Mutating a minibinder against a DUF302 domain-containing protein

The target was a bacterial DUF302 domain-containing protein.

Target sequence: MSQFVFSVPAKGDFDSTVAQVTEALKVEGFGVLTTIDVAATLKAKLGIEGQPYVILGACNPHYAHQALMAEPDIGALLPCNVVVREDDNGKVSVVFMDPAAVLGMVDRPQITTLGIEVRDKLQRVADAVRG

Starting binder, 87 residues: SDEAEETLRELYKLLEENAKNKDEFDFLLAMMIRIAFAFEDGNLEEFEKFAEFLIRILKKMGVDPEVIELIKKRLETIRDLFEEAKS

This is the structural model for those sequences.
């Protein structure tokens, strides 16, 4: 288990997994505010070819507001990143930023508690989409 | 700029070579992309925050201090390019 992320194998292909993650996030109160096509970005900017890879910026407005009120600079770590990526064998993984670990680096009790609550919700998303 | 893109490529390779596994590289790559977007946006404040967090993360991951110094040098190169882009 990584210190800063946790991951699950997906049930199906890349596109269906993105849809399933998006829906599972919605069930837990998270909207996808941003989508970064990492494969396209790396190809365009660095000439690196790769498999499908996106970063979904997941935001729960209630938690985001609480975090920003407690620490305005926390915006640099928001929204919560959820990665969907395909490996060379066509296997798809969903990788979650662990907000308990990442937000805990801010060293504010309110932010630490919030990170744990968000981690619990993201674990339920992971359980819903795991293959 | 060509220099910024080359420096980002070097940063990418350093992060890829020194991550313990694919999942940790996914996290580091997300941070590098935020740094690249901050540069493209001319947002030095955001760049500094992401650069600081990246270094803190690398230290907590136990990355070799020598590698962390190489990464810091690449970040300094990008920071210097903000000075040129501001004009």
């Amino acid at each position: 288990m990584s210190q800063f992320v946790f991951s699950v194998p997906a049930k199906g292909d890349f596109d269906s997994t993105v849809a399933q993650v998006t829906e599972a996030l919605k069930v837990e109160g998270f909207g996808v505010l941003t989508t970064i096509d990492v494969a396209a970005t790396l190809k365009a900017k660095l000439g690196i070819e790769g498999q499908p890879y996106v970063i979904l910026g997941a935001c729960n407005p209630h938690y985001a507001h609480q975090a920003l009120m407690a620490e305005p600079d926390i915006g640099a770590l928001l929204p919560c990143n959820v990665v969907v990526r395909e490996d060379d064998n066509g296997k798809v993984s969903v990788v979650f930023m662990d907000p308990a670990a990442v937000l805990g680096m801010v060293d504010r009790p309110q932010i630490t508690t919030l990170g744990i609550e968000v981690r619990d919700k993201l674990q339920r998303v992971a359980d819903a989409v795991r293959g | 700029s060509d220099e910024a893109e080359e420096t980002l490529r070097e940063l990418y390779k350093l992060l890829e070579e020194n991550a313990k596994n694919k999942d940790e590289f996914d996290f580091l790559l997300a941070m590098m992309i935020r740094i690249a977007f901050a540069f493209e946006d001319g947002n030095l404040e955001e760049f500094e925050k992401f650069a600081e967090f990246l270094i803190r993360i690398l230290k907590k991951m136990g990355v070799d201090p020598e590698v962390i110094e190489l990464i810091k040098k690449r970040l300094e190169t990008i920071r210097d390019l903000f000075e040129e882009a501001k004009s």

Every structure and every effect on binding described here was predicted by computer rather than measured.

1. As a result of E5I+F27H, predicted affinity fell sharply, and the starting design remained the current lead. E5, in the binder's first helix, had only grazed the target's K45 and L46, whereas F27, in the second helix, had nestled among the target's F4, V5, M97 and V102. The mutant could not be placed reliably on the target. A polar histidine in that greasy patch is the likelier culprit, though neither mutation was tested alone.

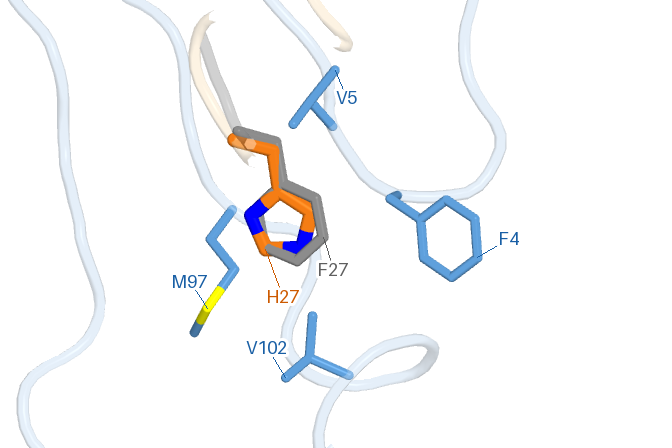
F27H near the target's F4, V5, M97 and V102, with the old side chain in gray, the new one in orange and target residues in blue. Dashes in these pictures mark polar contacts in a single prediction; only those that persist from model to model count as bonds in the text.

2. According to the prediction, K60H made the binder worse at holding the target, so it was dropped. Lysine and histidine at this third-helix position both lay against the target's F4 and M105, so the contacts do not explain the loss. Lysine's long, flexible chain may fit there more comfortably than a ring.

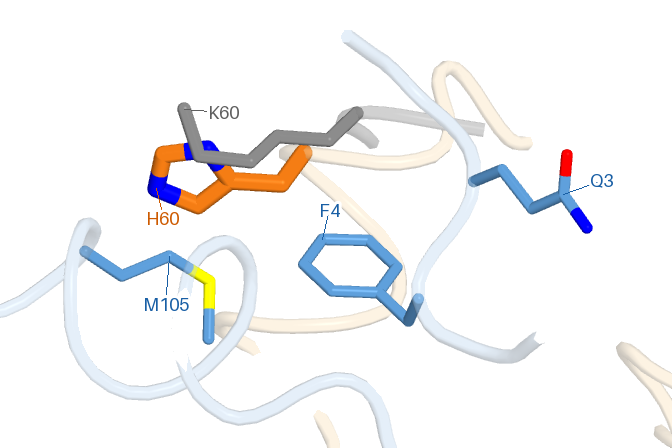
K60H with the target's Q3, F4 and M105.

3. Y12W+F53M was predicted to be strongly affinity-lowering and was discarded. The binder's Y12, in helix 1, had rested on the target's L42 and I48, and its F53, in helix 3, on A76 and L77. No dependable model of the mutant complex emerged. Both replacements were hydrophobic, which suggests that shape also matters in at least one of these spots.

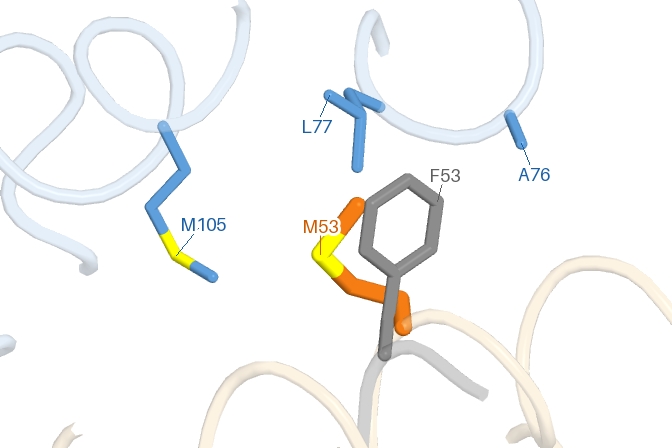
F53M with the target's A76, L77 and M105.

4. With E40A+I57L, computed affinity dropped steeply, and the current lead stayed. Alanine removed the helix 2 charge that had paired with the target's K45, while leucine shifted the branching of a helix 3 side chain that had touched the target's F4 and M105. The mutant's position on the target was too uncertain to show which change mattered.

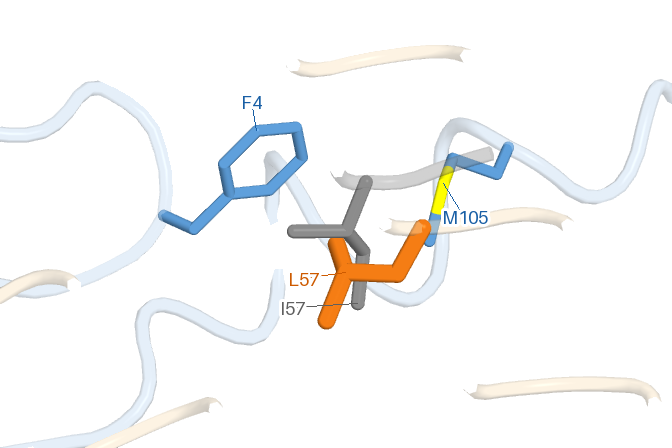
I57L with the target's F4 and M105.

5. The prediction had R34Q holding the target less well, and it was not kept. From helix 2, arginine had hydrogen-bonded to the target's backbone at A76 and L78. The shorter, neutral glutamine merely brushed the target's I36, apparently unable to replace those bonds. The binder's I33 also lost its packing against V38, and its K49 against D73.

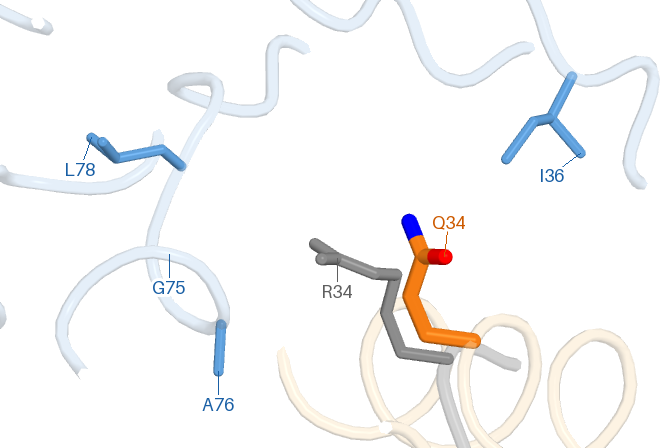
R34Q with the target's I36, G75, A76 and L78.

6. I33M came out as affinity-enhancing in the prediction and became the current lead. In helix 2, isoleucine had touched the target's I36 and V38. Methionine kept V38 and traded I36 for T41, while the binder's nearby L29 moved from the target's L42 to V38. A longer, unbranched side chain probably settled more easily against this largely nonpolar target helix.

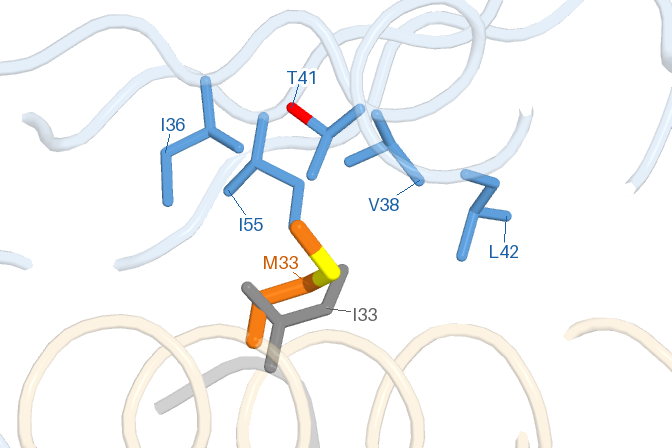
I33M with the target's I36, V38, T41, L42 and I55.

7. After R34Y, predicted affinity held about level, and the current lead was unchanged. Tyrosine gave up arginine's hydrogen bond to the target's L78 backbone, but lay against I36 and N81 and hydrogen-bonded to N81. The salt bridge from the binder's K49 to the target's D73 also disappeared. Unlike glutamine, tyrosine seems to have found enough new contact to offset the losses.

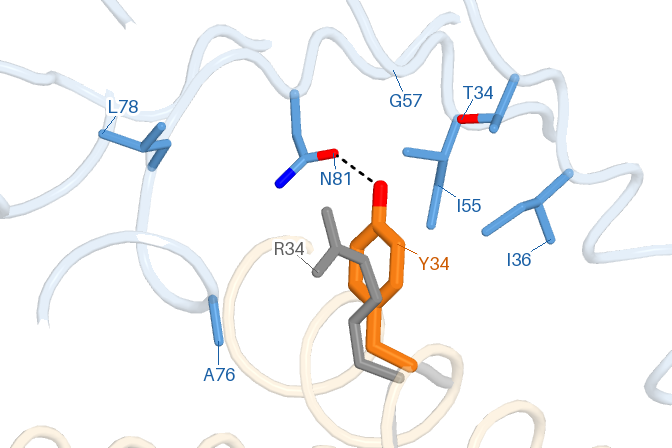
R34Y with the target's I36, I55, L78 and N81.

8. According to the prediction, K60W left the binder far worse at holding the target, and it was rejected. Tryptophan touched the same target residues as lysine, F4 and M105, so the contacts again gave no explanation. Histidine and tryptophan both sacrifice flexibility and a dependable positive charge, either of which might matter here.

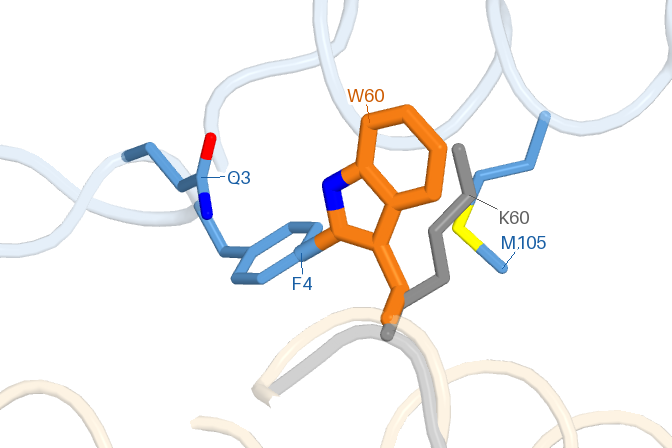
K60W with the target's Q3, F4 and M105.

9. M33L+F53H was classed as lowering predicted affinity and was set aside. Leucine kept the target's V38 but missed T41. Where phenylalanine had covered the target's L77, V102 and M105, histidine touched A76 and L77. The binder's D26 also lost packing against Y53 and V95, and its L29 slid from V38 back to L42. Shorter reach at position 33 and added polarity at 53 could each have contributed.

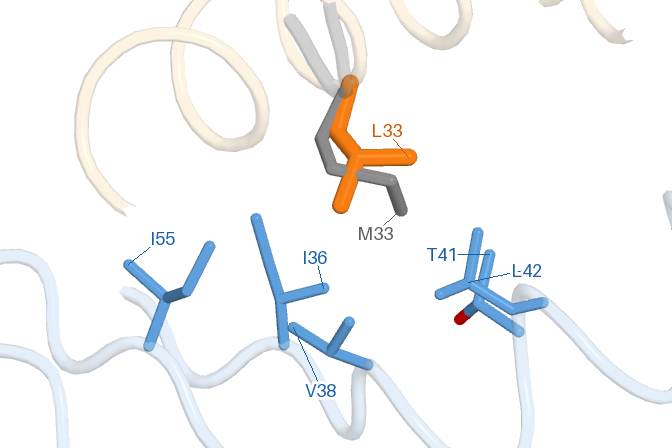
M33L with the target's I36, V38, T41, L42 and I55.

10. As a result of R9F+E24T, modelled affinity decreased, so neither mutation was carried forward. Phenylalanine in helix 1 lay against the target's L46 and I48 but could not supply arginine's hydrogen bond to the L46 backbone. Threonine in helix 2 lost glutamate's hydrogen bond to the target's S2 and only skimmed V5. The added hydrophobic contact, including the binder's F53 on A76, apparently did not make up for the lost polar ones.

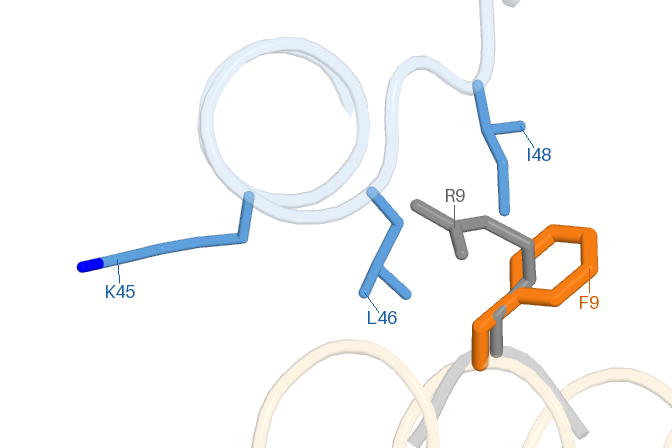
R9F with the target's K45, L46 and I48.

11. A30V+R34Y was predicted to make the binder better at holding the target, and it became the current lead. In helix 2, alanine had hardly reached I55, N81 and M97 on the target's strands, whereas valine packed against them. Tyrosine again exchanged the L78 backbone bond for contact with I36 and a hydrogen bond to N81. The binder's M33 also reached I55, although its D23 left V95. Because R34Y alone had been roughly neutral, the gain points to valine filling spare room, perhaps in cooperation with the tyrosine.

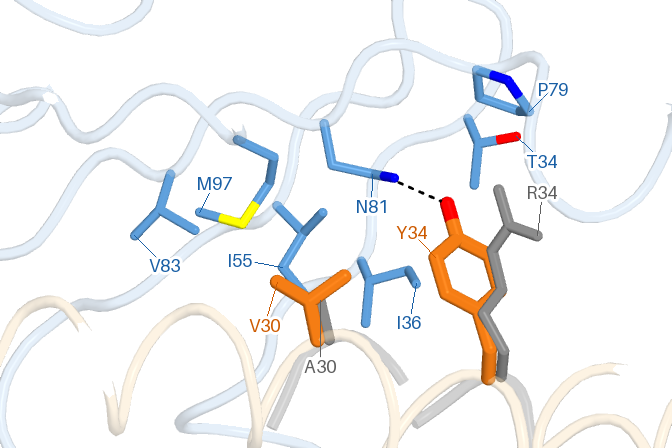
A30V+R34Y with the target's I36, I55, N81 and M97.

12. The prediction marked E24Y+M61E as strongly affinity-lowering, and the current lead stood. Tyrosine leaned on the target's S2, which glutamate had by now only grazed. In helix 3, E61 hydrogen-bonded to S2 but put a charge beside the target's F4, where methionine had been. The binder's D23 shifted toward the target's M1 and S2, abandoning S7 and R85, and its K22 also left R85. Either the misplaced charge or this rearrangement could account for the loss.

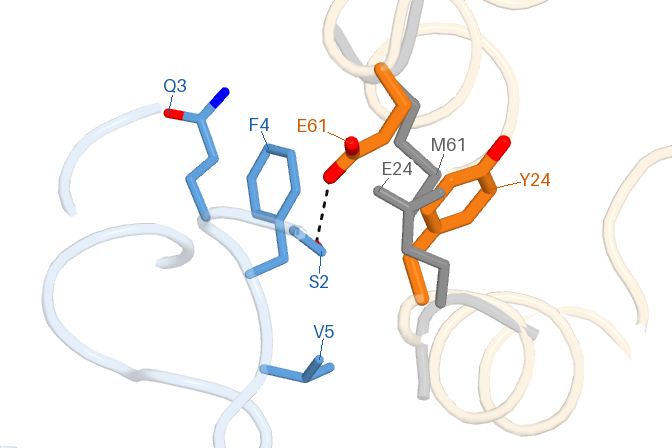
E24Y+M61E with the target's S2, Q3, F4 and V5.

13. With Y12K+D26Y, expected affinity fell a long way, and the mutant was discarded without yielding a trustworthy binding position. Lysine put a charge where the binder's Y12 had covered the target's L42 and I48. In helix 2, a bulky, neutral ring replaced D26, which had hydrogen-bonded to the target's Y53 and formed a salt bridge with R85. Both changes removed well-matched chemistry, and their effects could not be separated.

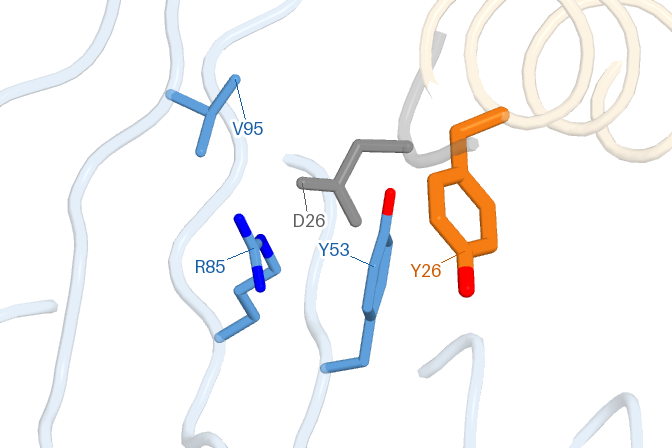
D26Y with the target's Y53, R85 and V95.

14. According to the prediction, V30A+K49Y made the binder much worse at holding the target, so the current lead was retained. Back as alanine, position 30 lost the target's N81 and M97 and scarcely met I55. In helix 3, lysine had rested on the target's A76, while tyrosine only brushed it and D73. The binder's I57 gained contact with F4, to little avail. The result fits a useful role for valine, though K49Y may share the blame.

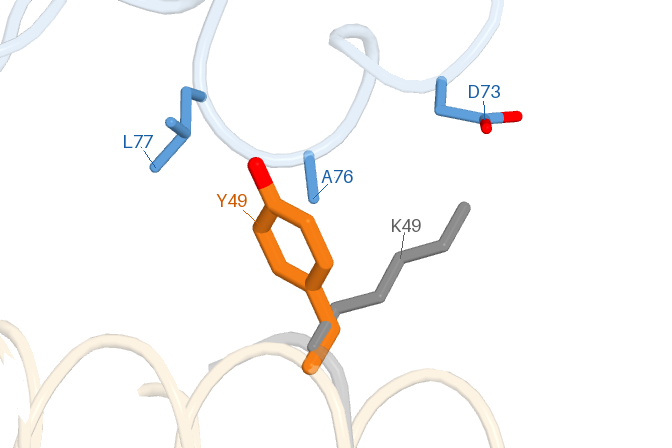
K49Y with the target's D73, A76 and L77.

15. D23G+L58A was predicted to be affinity-enhancing and became the current lead. In helix 2, aspartate had touched the target's V5, hydrogen-bonded to S7 and paired with R85, while glycine only skimmed V5 and R85. Position 58, in helix 3, had no consistent target contact before or after. The binder's E24 gained packing against F4, and its K60 lost a backbone hydrogen bond to Q3. These contacts do not readily explain the gain, and neither mutation can be credited alone.

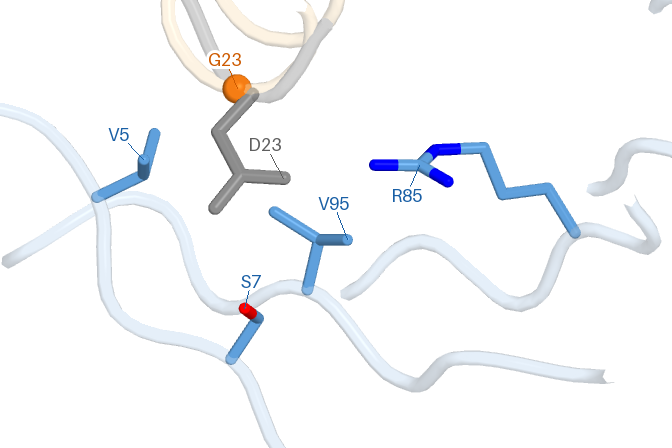
D23G with the target's V5, S7, R85 and V95.

16. As a result of K49A+F53L, predicted affinity decreased, and the mutant was dropped. Alanine barely reached the target's A76, where lysine had packed. Leucine kept the target's L77 and M105 but lost V102, and the binder's K60 came away from M105. The smaller side chains probably left helix 3 covering too little of the target.

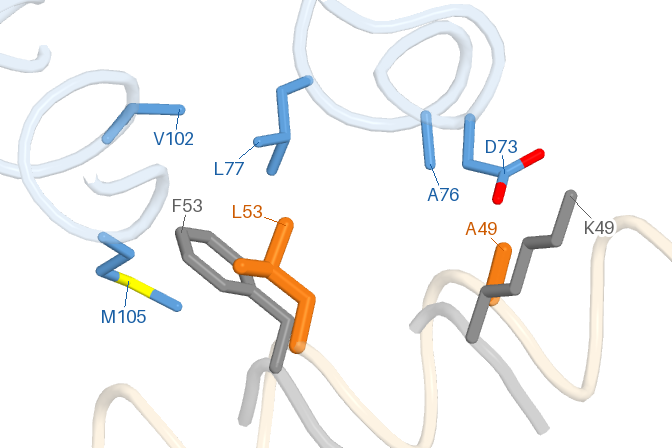
K49A+F53L with the target's A76, L77, V102 and M105.

The best design overall was mutant 15, carrying D23G+A30V+I33M+R34Y+L58A. Its interface was modelled with confidence, and it was predicted to bind far better than the starting design.

Final binder: SDEAEETLRELYKLLEENAKNKGEFDFLLVMMMYIAFAFEDGNLEEFEKFAEFLIRIAKKMGVDPEVIELIKKRLETIRDLFEEAKS

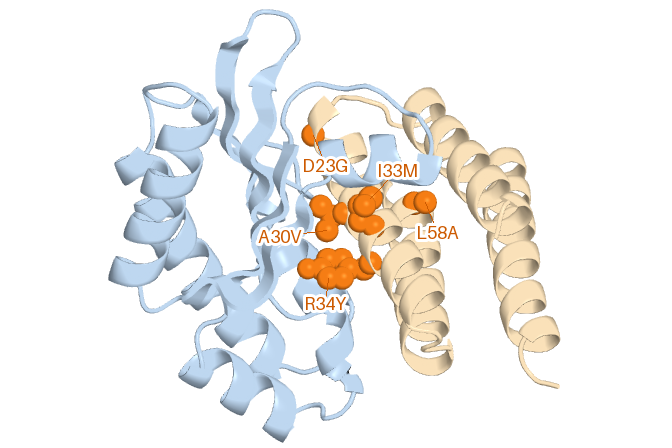
The whole final complex, with the target in pale blue, the binder in pale orange and the side chains that differ from the start as orange spheres.

For this target, the predictions favor a binder whose second helix presents closely fitted hydrophobic side chains. That means phenylalanine at 27 against the target's F4, V5, M97 and V102, valine at 30 against I55 and N81, and methionine at 33 against V38, T41 and I55. Position 34 appears to need a side chain long enough to find a hydrogen bond, either tyrosine to the target's N81 or arginine to its backbone.

On either side, they favor keeping the binder's Y12 on the target's L42 and I48, F53 on L77, V102 and M105, K49 on A76, and I57, K60 and M61 along the patch formed by F4 and M105. The polar links worth preserving run from the binder's R9 to the L46 backbone, D26 to Y53 and R85, and E40 to K45, whereas the salt bridge from D23 was dispensable. Most of these preferences rest on paired mutations and are tentative. The clearest things to avoid are histidine or tryptophan at 60 and glutamine at 34, and the paired mutants also argue against putting polar or smaller side chains on the target's hydrophobic patches.